# Fitting a helical minibinder to a mixed surface

A protein surface that interleaves oily and charged groups poses a problem for any binder: it must cover the nonpolar side chains without stranding the polar ones away from water. The site studied here, on the putative gamma-glutamylcyclotransferase CG2811 isoform X1 of Lineus longissimus, is of this kind. Its loops and short helical and strand segments present prolines, leucines and aromatic rings among acids and bases.

The target sequence, which may be a single domain of the protein, is: MTNYTRVLVYGTLLRGQPNHYLIQNKDNGEAKYIGIGQLQDRRPLVTATPYNIPFLLDVPGEGENITGEIFDVDDKMLKVLDDLENHPNFYQREIIPFTFKKDSQDKPTEDSTGSAWVYLMKEFNKKMLQLPFLKSYDSNDHLRSYKKRPAGRSREEHAKYLNDFVKGNNCDEN

The starting design, a 65-residue minibinder that meets the site with two helices, is: SGLDEELEDMVFMLVMRVQILEREVERARRAGDEEGYRRYLRMFERADAMMWRLWEFMPERRRRQ

Co-folded model of the target and the binder:
Amino acid sequence: MTNYTRVLVYGTLLRGQPNHYLIQNKDNGEAKYIGIGQLQDRRPLVTATPYNIPFLLDVPGEGENITGEIFDVDDKMLKVLDDLENHPNFYQREIIPFTFKKDSQDKPTEDSTGSAWVYLMKEFNKKMLQLPFLKSYDSNDHLRSYKKRPAGRSREEHAKYLNDFVKGNNCDEN
Amino acid sequence: SGLDEELEDMVFMLVMRVQILEREVERARRAGDEEGYRRYLRMFERADAMMWRLWEFMPERRRRQ
């Protein structure tokens, strides 16, 4: 394996967050922690739906300069992340410039720049912009634990319901 | 329908209210404001319960129609 793709994560994949175990599982491929970066453009980060799902909204110039964790991942791991994010149907990833803040040992570093793939919500209900803008995601900021999909609902039904709510437009798309 | 849009709008408002109340609960906790903490926590619990009931009602209503 000689090809690595650089991603910056900001939500449930962060260390200590509910889905980070996917990055840790070697059966999913390889992931190398590079450090912490801050996006150079502002974008709104919100948590939405009663499940408190994080969304980075593709509205450059609004919100905050988001901090996230940077990983170099192989092709197998990139596929796992794309499946989790339902790319490109739900989140769409793009190359976004960032400034390094901490190195792989989490020590402060000289500000240097890079670029990484970031999963963005490009189409969304305008009401999402009414939600509080965050600088970073932490599931522990919510008084309720992160909730999983309801037992009586298929992955496809759950994904469709969430997608329809977040995108705000879709009885007509069926 | 217009009712579906109103219900969606109410869920968004409740999501926002729950998050604001979570911030007020934490602010009261940091300040040692016991009365404020208990008050905001109660408000959070009521808003959160209503949010979940409305969220779960929306797909059930559509199934019956």

Every structure and every binding outcome described here is computed, not measured. Each variant is compared with the parent, meaning the best design up to that point. Target residues are always labelled as such, and all others belong to the binder.

## 1. M16W+Q19N

According to the prediction, M16W+Q19N makes the binder far worse at holding the target. In the first helix, M16 only grazes the target, whereas tryptophan rests against target L131 and hydrogen-bonds to the backbone of target Q130. Q19 bonds to both the side chain and the backbone of target T47. Asparagine, one carbon shorter, loses the backbone bond. The lost reach may matter, but the swaps cannot be separated.

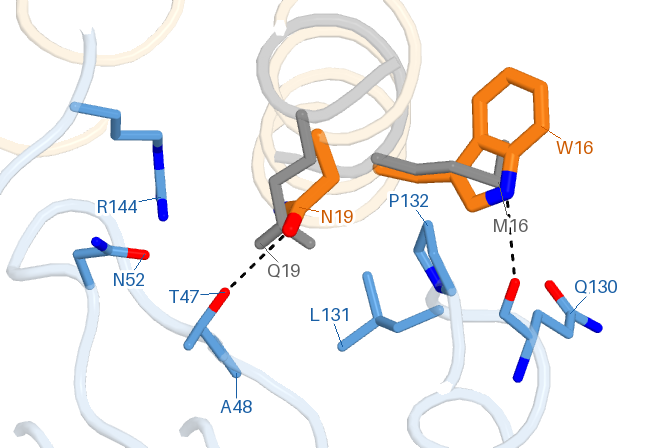
Q19N and M16W near target T47, Q130, L131 and P132, with old side chains in gray, new ones in orange and target residues in blue. In every panel, a dashed line is a polar contact in that particular model; some don't hold up in repeat predictions, and the text doesn't count them.

## 2. P59T

The computed verdict on P59T is beneficial. Late in the second helix, threonine keeps proline's contact with target Y161 and adds a hydrogen bond to target R153. It also restores the backbone NH that proline lacks, which may steady the helix. The gain comes even though E8 loses its contacts with target N125, K127 and F165. This variant becomes the parent.

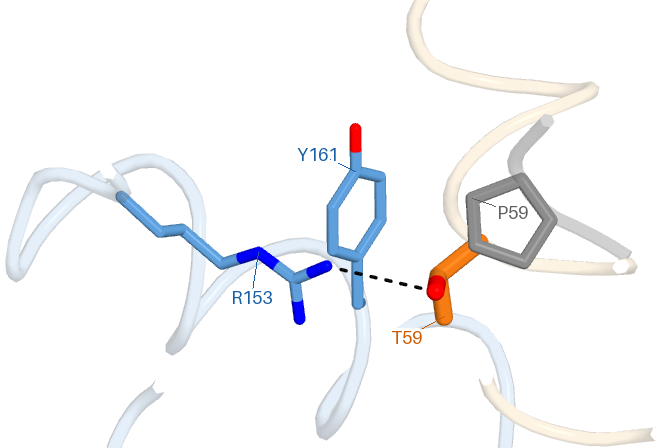
P59T with target R153 and Y161.

## 3. F44I+D48Y

Against the target, F44I+D48Y is predicted to perform worse than the parent. Both swaps lie in the second helix. Isoleucine touches target L143 as phenylalanine does, but tyrosine gives up the salt bridge from D48 to target R144 and makes only glancing contacts in return. The lost charge pair is the likelier cause, and the parent stays.

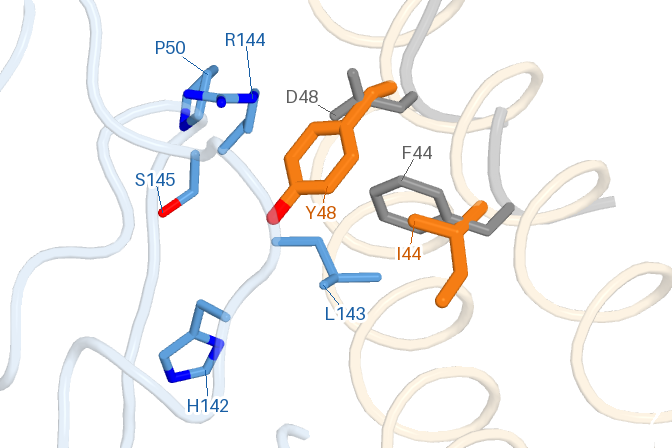
D48Y and F44I with target P50, L143 and R144.

## 4. F12M+E22I

F12M+E22I is probably a neutral change, going by the model. Flexible methionine retains the contacts of F12 with target K127, M128 and F165, missing only target L131. Farther along the first helix, isoleucine trades the hydrogen bonds of E22 to target H142 and L143 for nonpolar contact with target L143 and R144, while E26 gains a salt bridge to that arginine. Either the changes offset each other or none matters much.

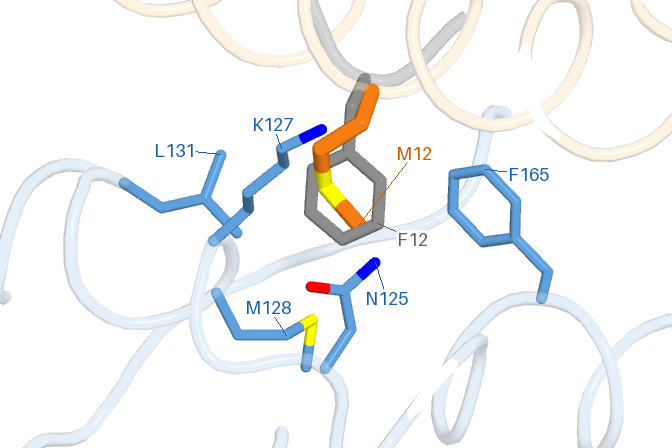
F12M with target K127, M128, L131 and F165.

## 5. D9F+Q19R

The prediction has D9F+Q19R holding the target far less well. Phenylalanine lies against target K127 but cannot replace the salt bridge that D9 makes to it. Arginine at position 19 reaches target N52 and still bonds to the side chain of target T47, but loses the bond to its backbone. T59 also lets go of target R153. The newly gained contacts apparently fail to repay these polar losses.

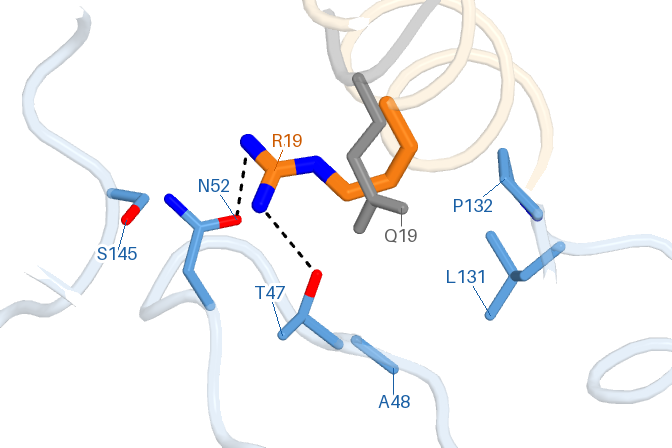
Q19R with target T47, N52, L131 and P132.

## 6. Q19H+W52I

For Q19H+W52I, the modelled verdict is strongly detrimental. Histidine preserves the hydrogen bonding of Q19 to target T47, backbone included. In the second helix, W52 spreads its indole ring across target P50, Y51 and K147, a surface the smaller isoleucine scarcely reaches. That loss is the most visible explanation, although a cost from the histidine cannot be excluded.

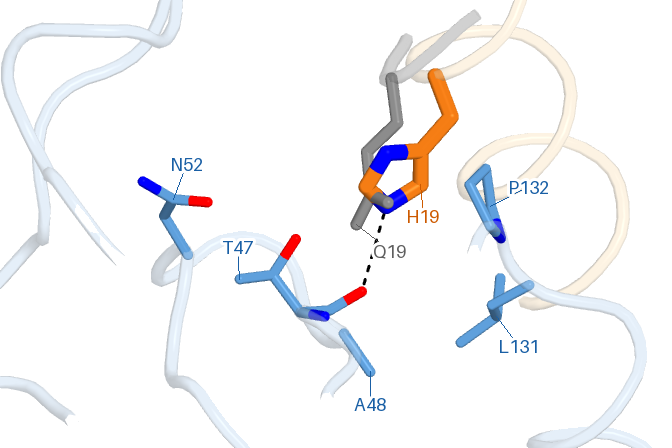
Q19H with target T47, N52 and P132.

## 7. R23Y+W52Q

R23Y+W52Q is expected to bind less well than the parent. R23, in the first helix, leans on target P132, while tyrosine finds no lasting partner. Glutamine at position 52 abandons target P50, Y51 and K147 and merely brushes target R144. Each swap uncovers a target proline, whose nonpolar ring generally sits well against an aromatic face or a long aliphatic stem.

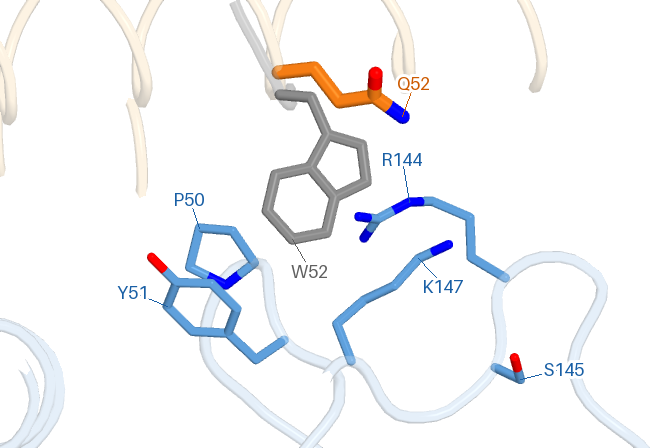
W52Q with target P50, Y51, R144 and K147.

## 8. V15L+F44L

In the model, V15L+F44L is most likely neutral. V15, midway along the first helix, touches target T49 and P50. Leucine keeps the first of these and exchanges the second for target A48 and L131. At position 44, leucine takes over the contact with target L143. Both sites stay hydrophobic and seem to tolerate some change in shape.

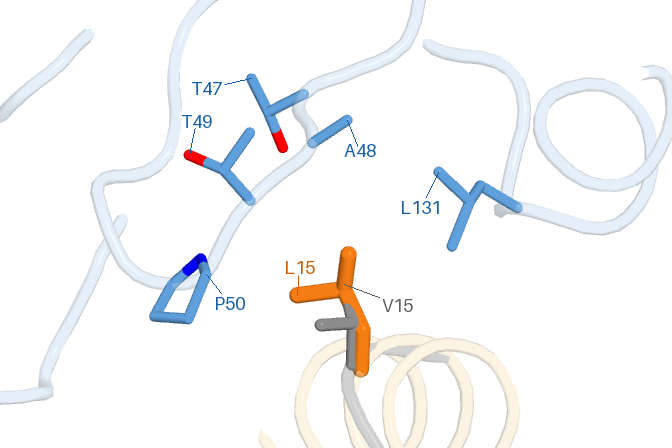
V15L with target A48, T49, P50 and L131.

## 9. E5R+E22A

By the prediction, E5R+E22A gives the binder a better hold on the target. Near the start of the first helix, E5 just skims target N169, and arginine makes no persistent contact. Alanine sheds the hydrogen bonds of E22 but sits against target L143 and R144. The contacts do not explain the gain. Alanine's preference for helices or the more positive net charge could contribute, and both swaps pass into the new parent.

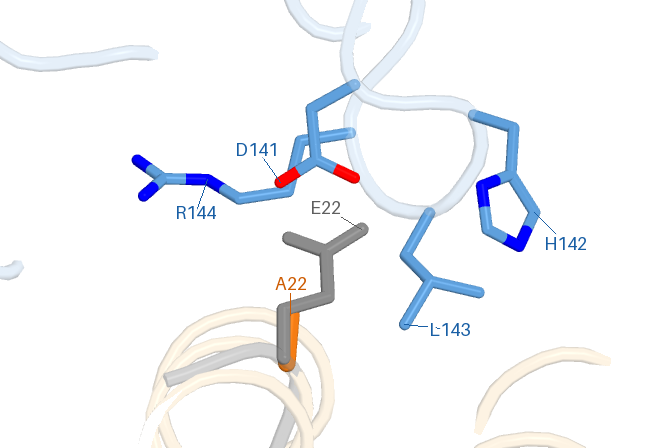
E22A with target H142, L143 and R144.

## 10. F44H

The computed verdict on F44H is inconsequential. Histidine meets target L143 just as phenylalanine does, and no other contact changes. Since this swap stands alone, it suggests that the position accepts a smaller, more polar ring. The parent keeps F44.

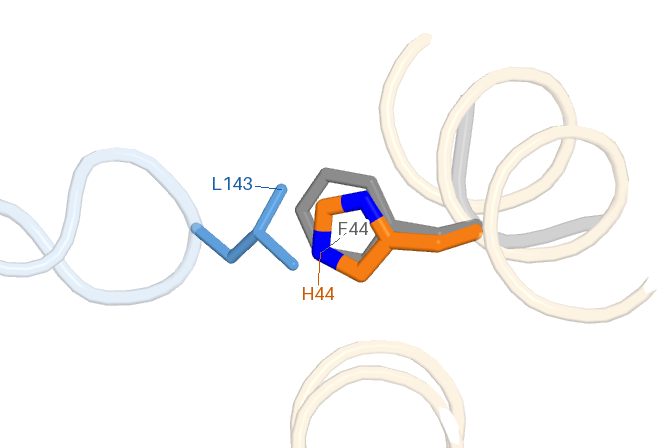
F44H with target L143.

## 11. R62N

Against the target, R62N is predicted to perform on par with the parent. Near the end of the second helix, R62 has only a slight touch on target Y161 and D164, and the shorter asparagine has no stable contact. Removing so loosely engaged a side chain appears to cost little.

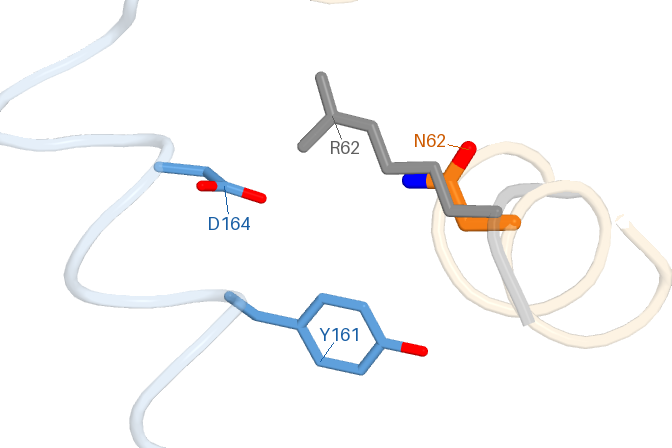
R62N with target Y161 and D164.

## 12. V15T+W52Y

V15T+W52Y is probably a much worse binder, as modelled. Threonine resembles valine in shape but carries a hydroxyl, and it leaves target T49 and P50 for target L131. Tyrosine at position 52 loses target Y51 and hardly reaches target P50, so even another aromatic ring fails to reproduce the contacts of tryptophan. Both swaps withdraw from the same target loop, which may explain the size of the loss.

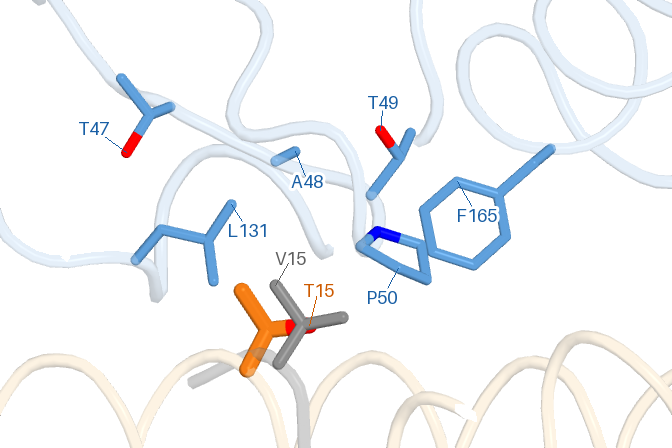
V15T with target T49, P50 and L131.

## 13. R63K

According to the prediction, R63K leaves the binder no better or worse at holding the target. At the tail of the second helix, both side chains are positive and both only skirt target E157 and Y161. R23 loses a hydrogen bond to the backbone of target F133, without evident penalty.

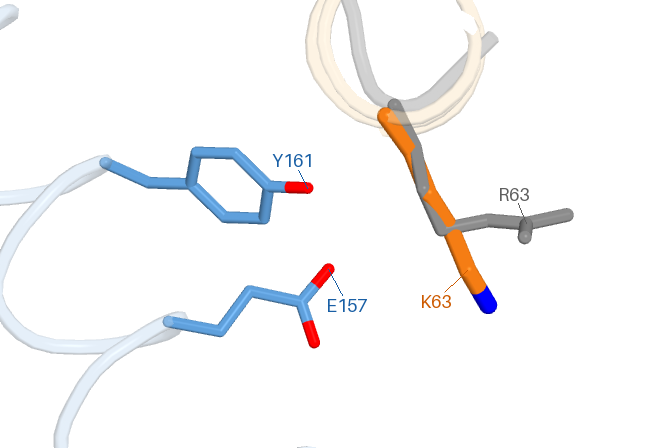
R63K with target E157 and Y161.

## 14. M51Y+R63Y

The modelled verdict on M51Y+R63Y is heavily detrimental, although each swap gains contacts locally. In the second helix, tyrosine keeps the contact of M51 with target P50 and adds a hydrogen bond to the backbone of target T49, while Y63 settles against target Y161. However, V15 loses target T49 and P50, and W55 loses target Y161. The new rings may be crowding out neighbors that fit better.

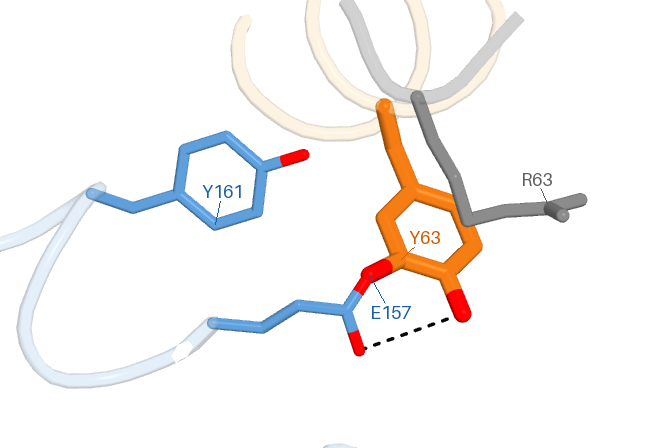
R63Y with target E157 and Y161.

## 15. E8R

E8R is expected to match the parent. E8, early in the first helix, lies at the fringe of target D164, F165 and N169. Arginine makes firmer contact with target F165, while V15 slips off target P50. That a charge reversal does so little suggests the position is peripheral.

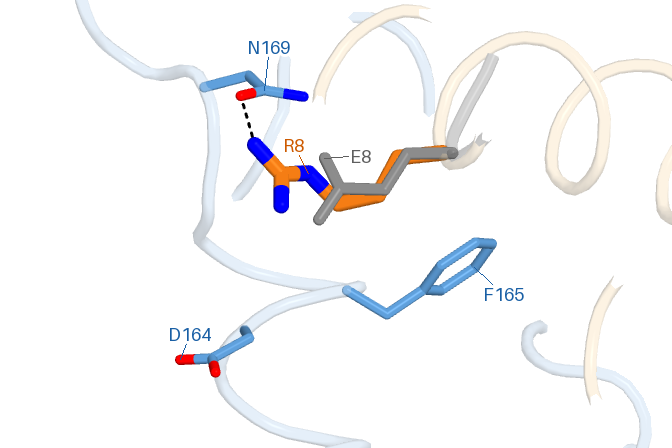
E8R with target D164, F165 and N169.

## 16. F12E+Q19L

The model marks F12E+Q19L as probably a far worse binder. Glutamate forms a salt bridge with target K127 but leaves the nonpolar target M128 and L131. Leucine keeps the contact of Q19 with target P132 but cannot hydrogen-bond to target T47. The binder shifts on the target, and A22 and R23 lose contacts too. Putting charge on an oily patch and hydrocarbon at a polar site plausibly mismatches both.

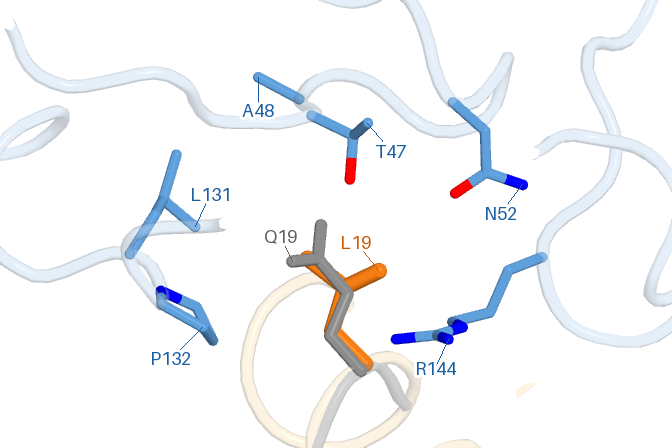
Q19L with target T47, L131 and P132.

## 17. V11I+R62K

In the prediction, V11I+R62K makes the binder better at holding the target. Isoleucine keeps the contact of V11 with target F165 while bringing an extra carbon, and V15 now reaches the same ring. Lysine replaces the marginal contacts of R62 by lying along target Y161 and forming a salt bridge with target D164. Either improvement in fit could account for the gain, and the pair is carried forward as the parent.

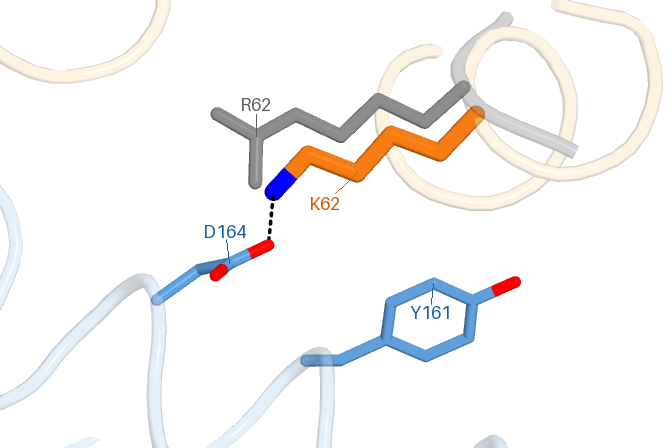
R62K with target Y161 and D164.

## 18. F12Y+R63H

For F12Y+R63H, the computed effect is inconsequential. Tyrosine keeps most of the contacts of F12, trades target L131 for target N125, and hydrogen-bonds to the backbone of target F165. Histidine bonds to target E157. Meanwhile V15, M16 and R23 lose contact with target T49, L131 and P132, respectively, perhaps cancelling the polar gains.

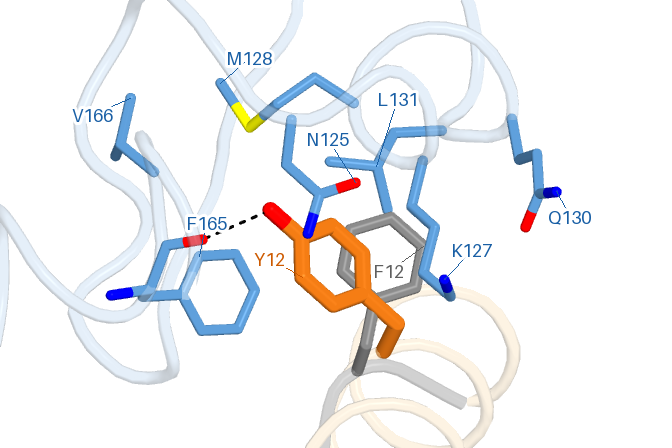
F12Y with target N125, K127, M128 and F165.

## 19. M16L

Against the target, M16L is predicted to do about as well as the parent. M16 touches target Q130 and L131, and leucine retains only the latter. A nonpolar side chain of similar size seems to suffice, and the parent is unchanged.

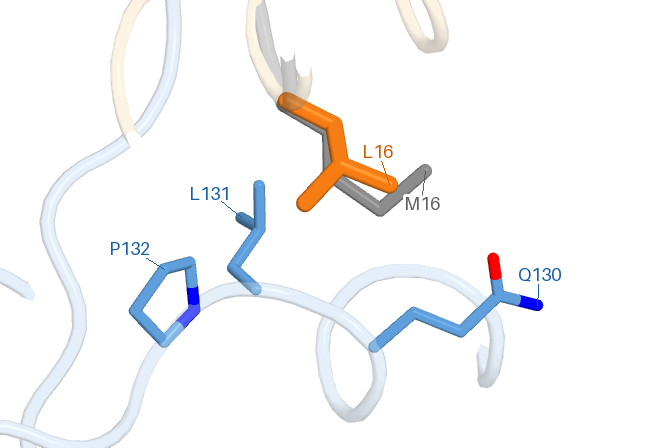
M16L with target Q130, L131 and P132.

## The resulting design

The best design is variant 17, which combines E5R+V11I+E22A+P59T+R62K. It is predicted to bind far better than the starting design, and its interface is modelled with confidence.

Its sequence is: SGLDRELEDMIFMLVMRVQILAREVERARRAGDEEGYRRYLRMFERADAMMWRLWEFMTERKRRQ

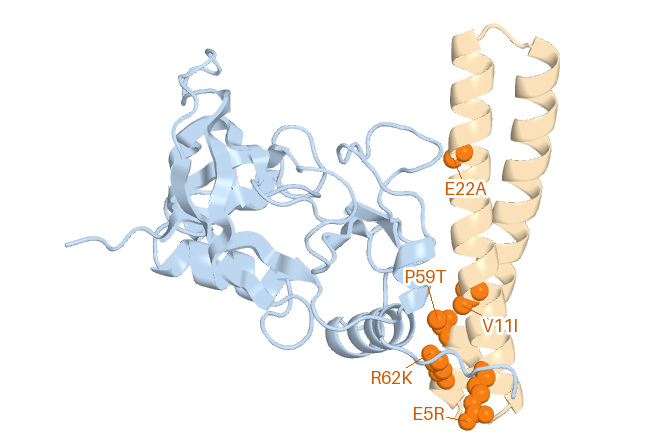
The whole final complex, with the target in pale blue, the binder in pale orange and the side chains that differ from the start as orange spheres.

## What this target wants from a binder

The predictions favor nonpolar coverage of two neighboring patches. I11, F12, V15 and M16 address the one formed by target M128, L131 and F165. Methionine or tyrosine appears acceptable at position 12, and leucine at 15 or 16. M51, W52 and W55, helped by V15, cover target P50 and Y51, with W55 also reaching target Y161.

Among the polar contacts, the predictions favor Q19 bonded to target T47, D9 paired with target K127, and K62 paired with target D164, though the lysine's benefit is not separated from that of I11. Threonine in place of proline at position 59 is the only gain traced to a single swap. Alanine suits position 22, while positions 8, 44 and 63 allow some variety.

Every variant that replaces Q19 or W52 is predicted to bind worse, so both are best kept, with the caveat that each such variant carries a second swap. The same caveat applies to the other changes to avoid: charge at position 12, a hydroxyl at 15, loss of the acids at 9 and 48, and bulky rings at 51 and 63 together. Throughout, the predictions favor a new contact only when it leaves the central ones in place.